User: How does this 92-residue minibinder sit on its target, a bacterial ferredoxin?

Target: MRGGDFEERSVGELRVRIDRTLCVGFGDCITEAPEAFVLDEGGTAVFVKPDAVERERLLRACDCCPVDAITVWNADGTQIVPAACEQVP

Starting design: SLMRMKVKIAMERGRPVVERLLARHPELARRIRPIHEEIMRRMLARPDMTPEVVAELHERFLLKEAPHHPEFRREARREFARLKAFVARLLQ

Predicted structure:
């Protein structure tokens, strides 16, 4: 029973998903992109206007979650956030 | 409630696992231990938390905080596979 356990939005060619079962309300995504995210009454991040945020800032906001509760795919289905675990700077 | 008790059991099982990992990787302890305590607090604050999510959150935060530590990452995946198995039995 997981259809209601996430919130998803298309933002340009990106698909952004918040896993509501994993989000514990750290708020790092909101700190980085307050135009895109807010905490709902239950303390879980939900979308506001993610399309109002420049693409790179939106990606940083999604990537800063300490538990990786937010996933981003591009139009071809490639996962951008979180990045693959073997990617090393 | 019974579910809240099972959540606390899973959390208390995960605590010594993290401490054993940090004992083997002391260079990560300063970074990881405060995040672990904050995650534990937030797990308790969510009334809809489940033991399954407790185990998943532990694995995710550990891997997120140690991207360049392949030995730690391998050990964390192994340890939390065991915690997930424990949780499955706890929920039977």

Model: The structures here are computed, so every effect on binding is a prediction rather than a measurement. The binder's second helix lies against target V24, G25 and F26, and the following loop reaches target T21 and C23. Its third helix covers target L22 and V67, while binder K64 forms salt bridges with target D63 and D68. Each step is compared with the baseline, the best design so far.

User: What does I to L at position 39 do?

Model: Binder I39, in helix 2, rests against target F26 and V67. The variant scores far above the start and becomes the baseline. L39 keeps only the F26 contact, but binder I35 now meets that ring too, and binder R42 settles against target G25. Moving the side chain's branch outward may let the helix fit more closely.

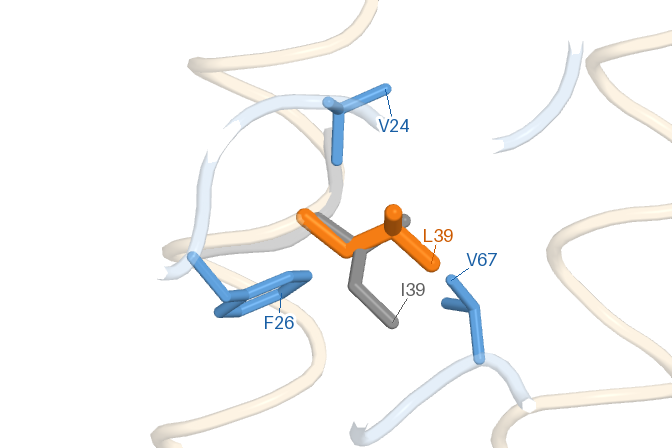
I to L at position 39, with the old side chain gray, the new one orange, and target V24, F26 and V67 blue. The close-ups each come from a single predicted structure, whose polar contacts are dashed; the discussion ignores those that don't recur across predictions.

User: And F to M at position 61?

Model: Binder F61, in helix 3, grazes target P66 and V67. The methionine version is predicted to bind better and is carried forward. Its contacts are just as faint, so they don't explain the gain.

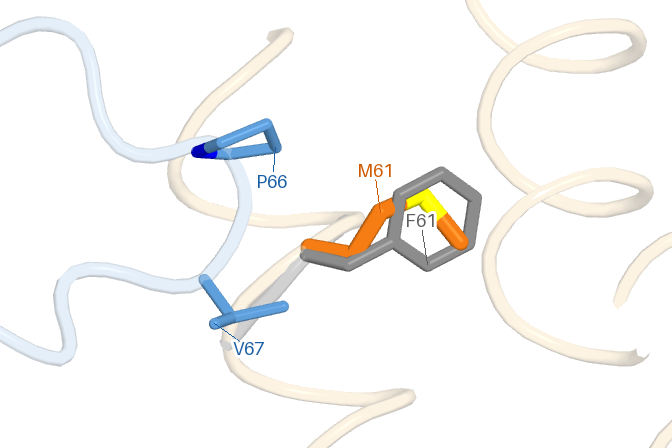
F to M at position 61, beside target P66 and V67.

User: What about P to I at position 70?

Model: Binder P70, in helix 4, has no lasting contact with the target. The prediction hardly moves, and the baseline stays. Isoleucine doesn't engage the target either.

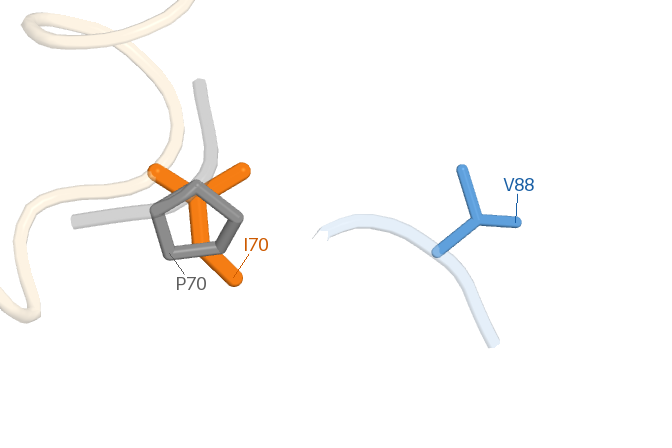
P to I at position 70, with target V88.

User: Suppose R to F at position 42 comes with P to R at position 67?

Model: Binder R42, in helix 2, lies across target V24, G25 and F26 and hydrogen-bonds to the G25 backbone. Binder P67, in a loop, brushes target E86. The pair scores about level with the baseline and isn't kept. F42 covers the same patch without the hydrogen bond, while R67 forms a salt bridge with target D63, so a loss and a gain may cancel.

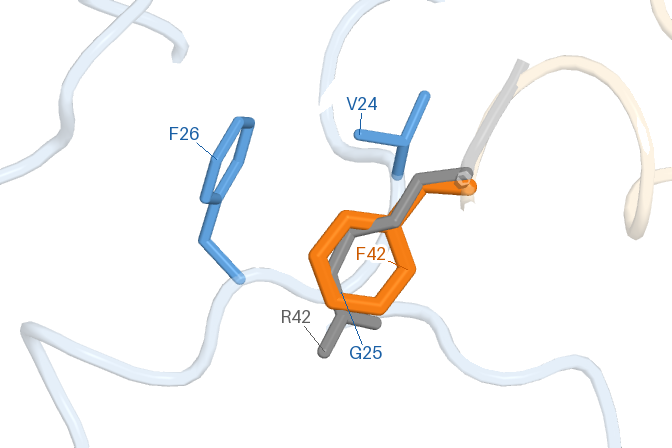
R to F at position 42, against target V24, G25 and F26.

User: How does P to V at position 67 fare?

Model: The proline only skims target E86. Predicted binding is essentially unchanged, so proline remains. Valine finds no stable partner, and an added hydrogen bond from binder R42 to the target V24 backbone brings no evident benefit.

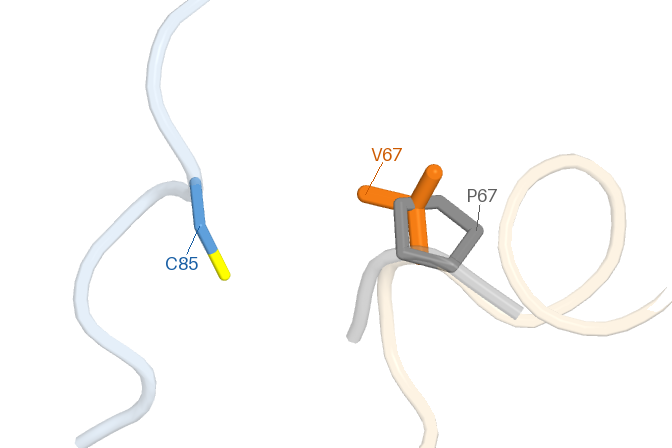
P to V at position 67, with target C85.

User: What about L to V at position 57 with M to Y at position 61?

Model: In helix 3, binder L57 nestles against target L22 and V67, and M61 lightly touches target P66 and V67. These substitutions are computed to be highly unfavorable and are dropped. Both new residues keep the same partners. Valine may be too short or tyrosine too bulky, but this step cannot separate them.

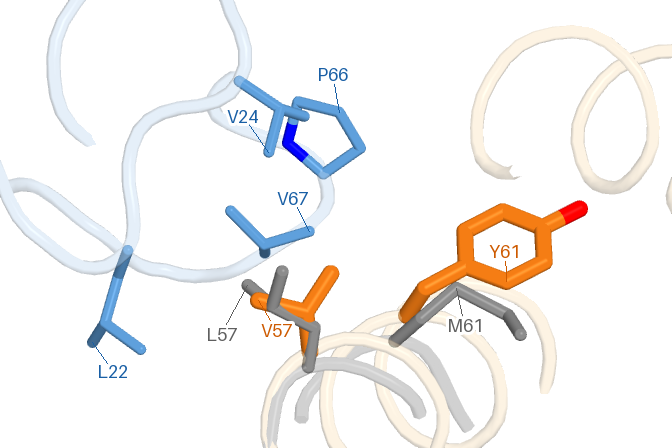
L to V at position 57 and M to Y at position 61, near target L22, V24, P66 and V67.

User: And R to V at position 60?

Model: Binder R60, also in helix 3, leans on target L22 and V67 and hydrogen-bonds to the target D68 backbone. The variant scores far below the baseline. Valine touches target V67 and D68 but loses L22 and the hydrogen bond, suggesting that both arginine's reach and its polar tip matter.

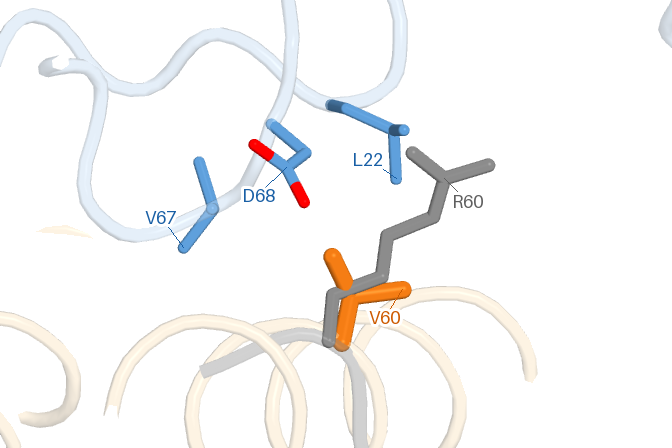
R to V at position 60, with target L22, V67 and D68.

User: What happens with R to L at position 46?

Model: From the loop after helix 2, binder R46 hydrogen-bonds to the backbone of target R20 and C23. Leucine is predicted to destabilize the complex, so arginine stays. L46 meets target V24, and binder R60 gains a bond to the target V67 backbone, but these apparently cannot replace the lost hydrogen bonds.

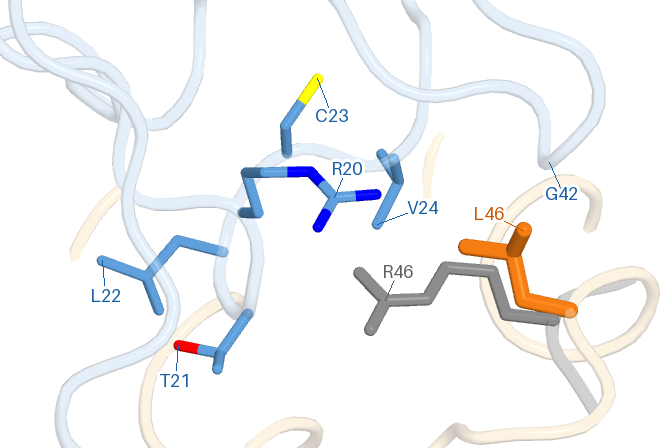
R to L at position 46, among target R20, C23, V24 and their neighbors.

User: How about E to R at position 38 plus E to L at position 56?

Model: Binder E38, in helix 2, sits against target F26, while E56, in helix 3, just reaches target L22. This design is predicted to bind much worse and is set aside. R38 keeps F26, bonds to its backbone and pairs with target D28, and L56 presses on L22. However, binder I35 loses target F26 and binder R42 no longer nestles against target G25. That disturbance may outweigh the gains, though neither substitution can be singled out.

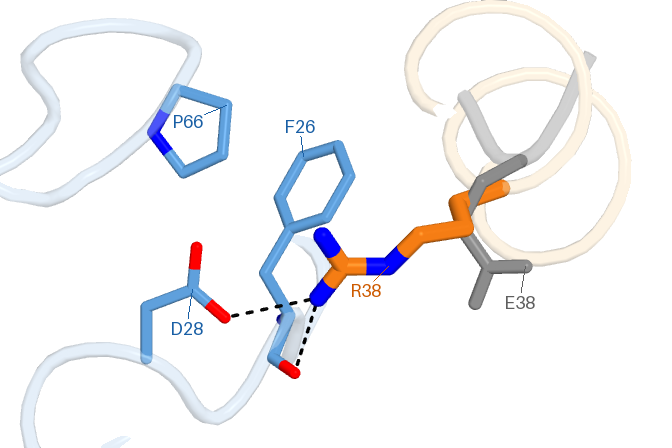
E to R at position 38, near target F26, D28 and P66.

User: What does R to F at position 42 do alone?

Model: The arginine spans target V24 to F26 and bonds to the G25 backbone. Alone, phenylalanine scores far below the baseline. It covers the same residues but cannot make that bond, a likely cost even though binder R46 gains one to target T44. By comparison, binder R67 appears to compensate in the earlier pair, perhaps through its salt bridge.

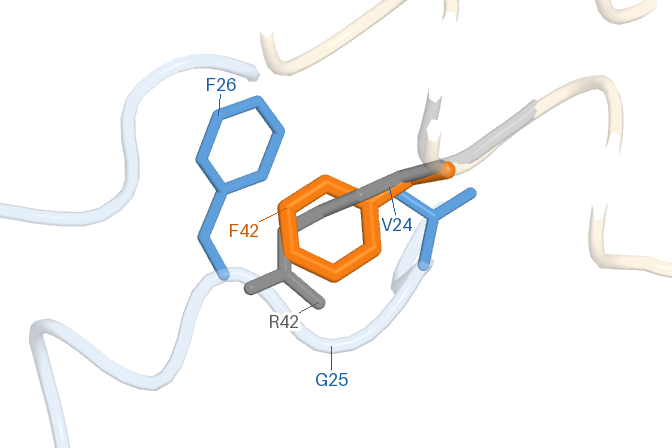
R to F at position 42, beside target V24, G25 and F26.

User: And R to V at position 42?

Model: This replaces the same arginine over target V24, G25 and F26. It is computed to be strongly unfavorable, and the baseline holds. Valine keeps V24 and F26 but loses G25, and binder I35 leaves F26. Binder R46 trades its bond to target C23 for bonds to target G42, G43 and T44. A short, branched side chain probably covers this patch poorly.

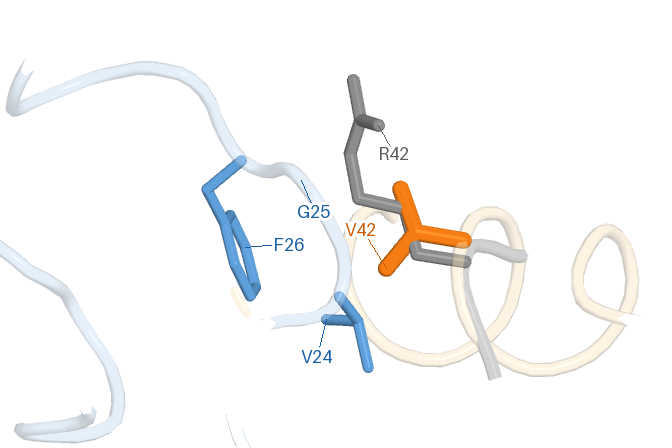
R to V at position 42, with target V24, G25 and F26.

User: What about I to R at position 35 with R to L at position 42?

Model: Binder I35, in helix 2, touches target F26, and R42 holds target V24 to F26. Together the substitutions are predicted to stabilize the complex, and both enter the baseline. R35 forms a salt bridge with target D28 and rests on target P66, while L42 covers target V24 and F26. Binder R46 adds hydrogen bonds to target G42 and T44, and binder R60 to the target V67 backbone. These polar links may repay the lost G25 bond, but neither substitution is tested alone.

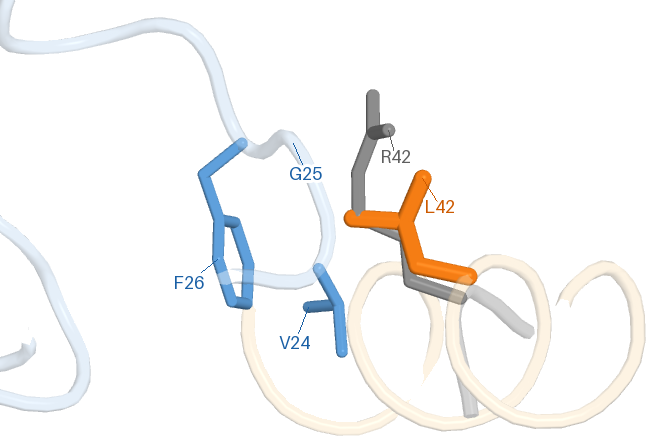
R to L at position 42, against target V24, G25 and F26.

User: How does P to R at position 16 fare?

Model: Binder P16, in helix 1, has no consistent target partner. The variant scores about the same and isn't adopted. Arginine likewise stays clear of the interface.

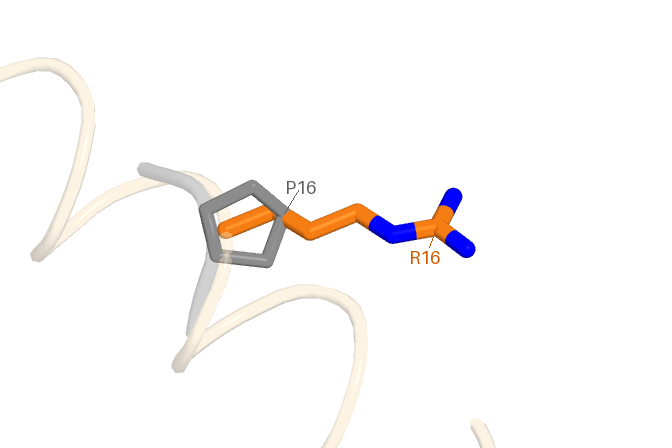
P to R at position 16, with no target residue close enough to draw.

User: And R to M at position 60 with M to V at position 61?

Model: Binder R60 lies on target L22 and V67 and bonds to the backbone of target V67 and D68. Binder M61 grazes target P66 and V67. Predicted binding is far worse, so both stay. M60 preserves the nonpolar contacts without the hydrogen bonds, and V61 meets target F26. Losing those bonds is a plausible cause, as with valine at 60, though position 61 may contribute.

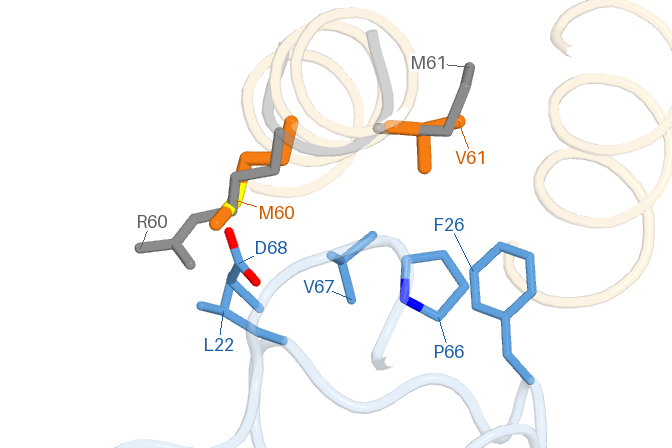
R to M at position 60 and M to V at position 61, near target L22, F26, P66, V67 and D68.

User: What if L to M at position 57 accompanies M to V at position 61?

Model: Binder L57 contacts target L22 and V67, with M61 at the edge of target P66 and V67. The pair scores below the baseline and is dropped. M57 additionally reaches target V24, and V61 also brushes target F26, but binder V53 loses target T21. Helix 3 may sit less well, through either substitution.

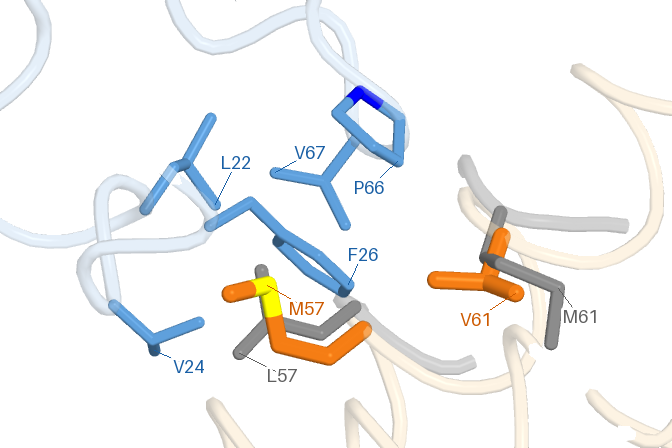
L to M at position 57 and M to V at position 61, with target L22, V24, F26, P66 and V67.

User: What does L to K at position 57 do?

Model: The leucine sits against target L22 and V67. Lysine is predicted to destabilize the complex greatly and isn't kept. No reliable bound arrangement emerges, so its contacts are unknown, but burying a charge on this hydrophobic patch is probably costly.

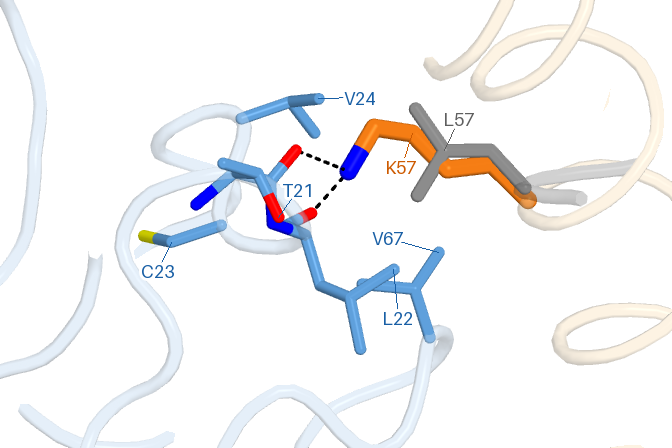
L to K at position 57, near target L22, V24 and V67.

User: And H to N at position 68?

Model: Binder H68, in a loop, makes no persistent target contact. The substitution is computed to be roughly neutral, leaving the baseline in place. Asparagine finds no partner on the target either.

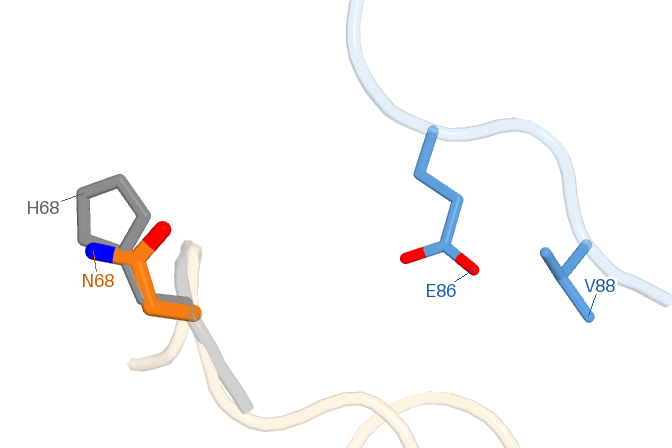
H to N at position 68, with target E86 and V88.

User: Which design is best overall?

Model: The best-scoring sequence is: SLMRMKVKIAMERGRPVVERLLARHPELARRIRPRHEELMRLMLARPDMTPEVVAELHERMLLKEAPHHPEFRREARREFARLKAFVARLLQ

It carries I to R at position 35, I to L at position 39, R to L at position 42 and F to M at position 61. It scores far above the start, with a confidently predicted interface.

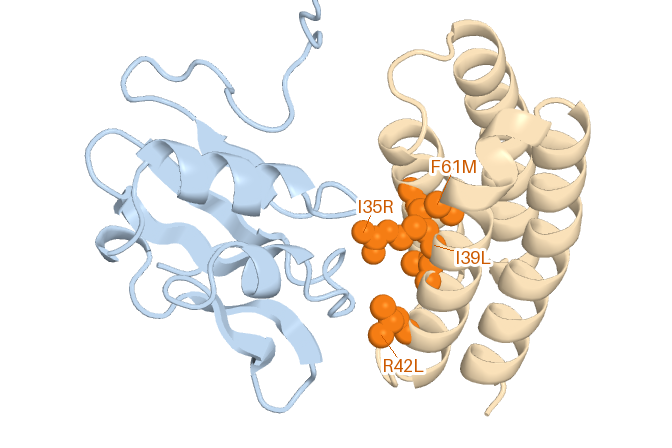
The final complex, with the target pale blue, the binder pale orange and side chains differing from the start as orange spheres.

User: What does this target want from a binder?

Model: The predictions favor a nonpolar center, with binder L39 and L42 on target F26, L42 also on target V24, and L57 on target L22 and V67. Binder E38 and V53 extend the contact to target F26 and T21, and methionine is preferred to phenylalanine at 61.

Around that center they favor long, positive side chains. Binder R35 pairs with target D28, binder K64 with target D63 and D68, and binder R46 and R60 hydrogen-bond to the target's loop backbone.

They disfavor lysine at 57, nonpolar replacements at 46 or 60, and phenylalanine or valine alone at 42, where leucine is supported only alongside R35. Substitutions away from the interface, at 16, 68 and 70, make little predicted difference.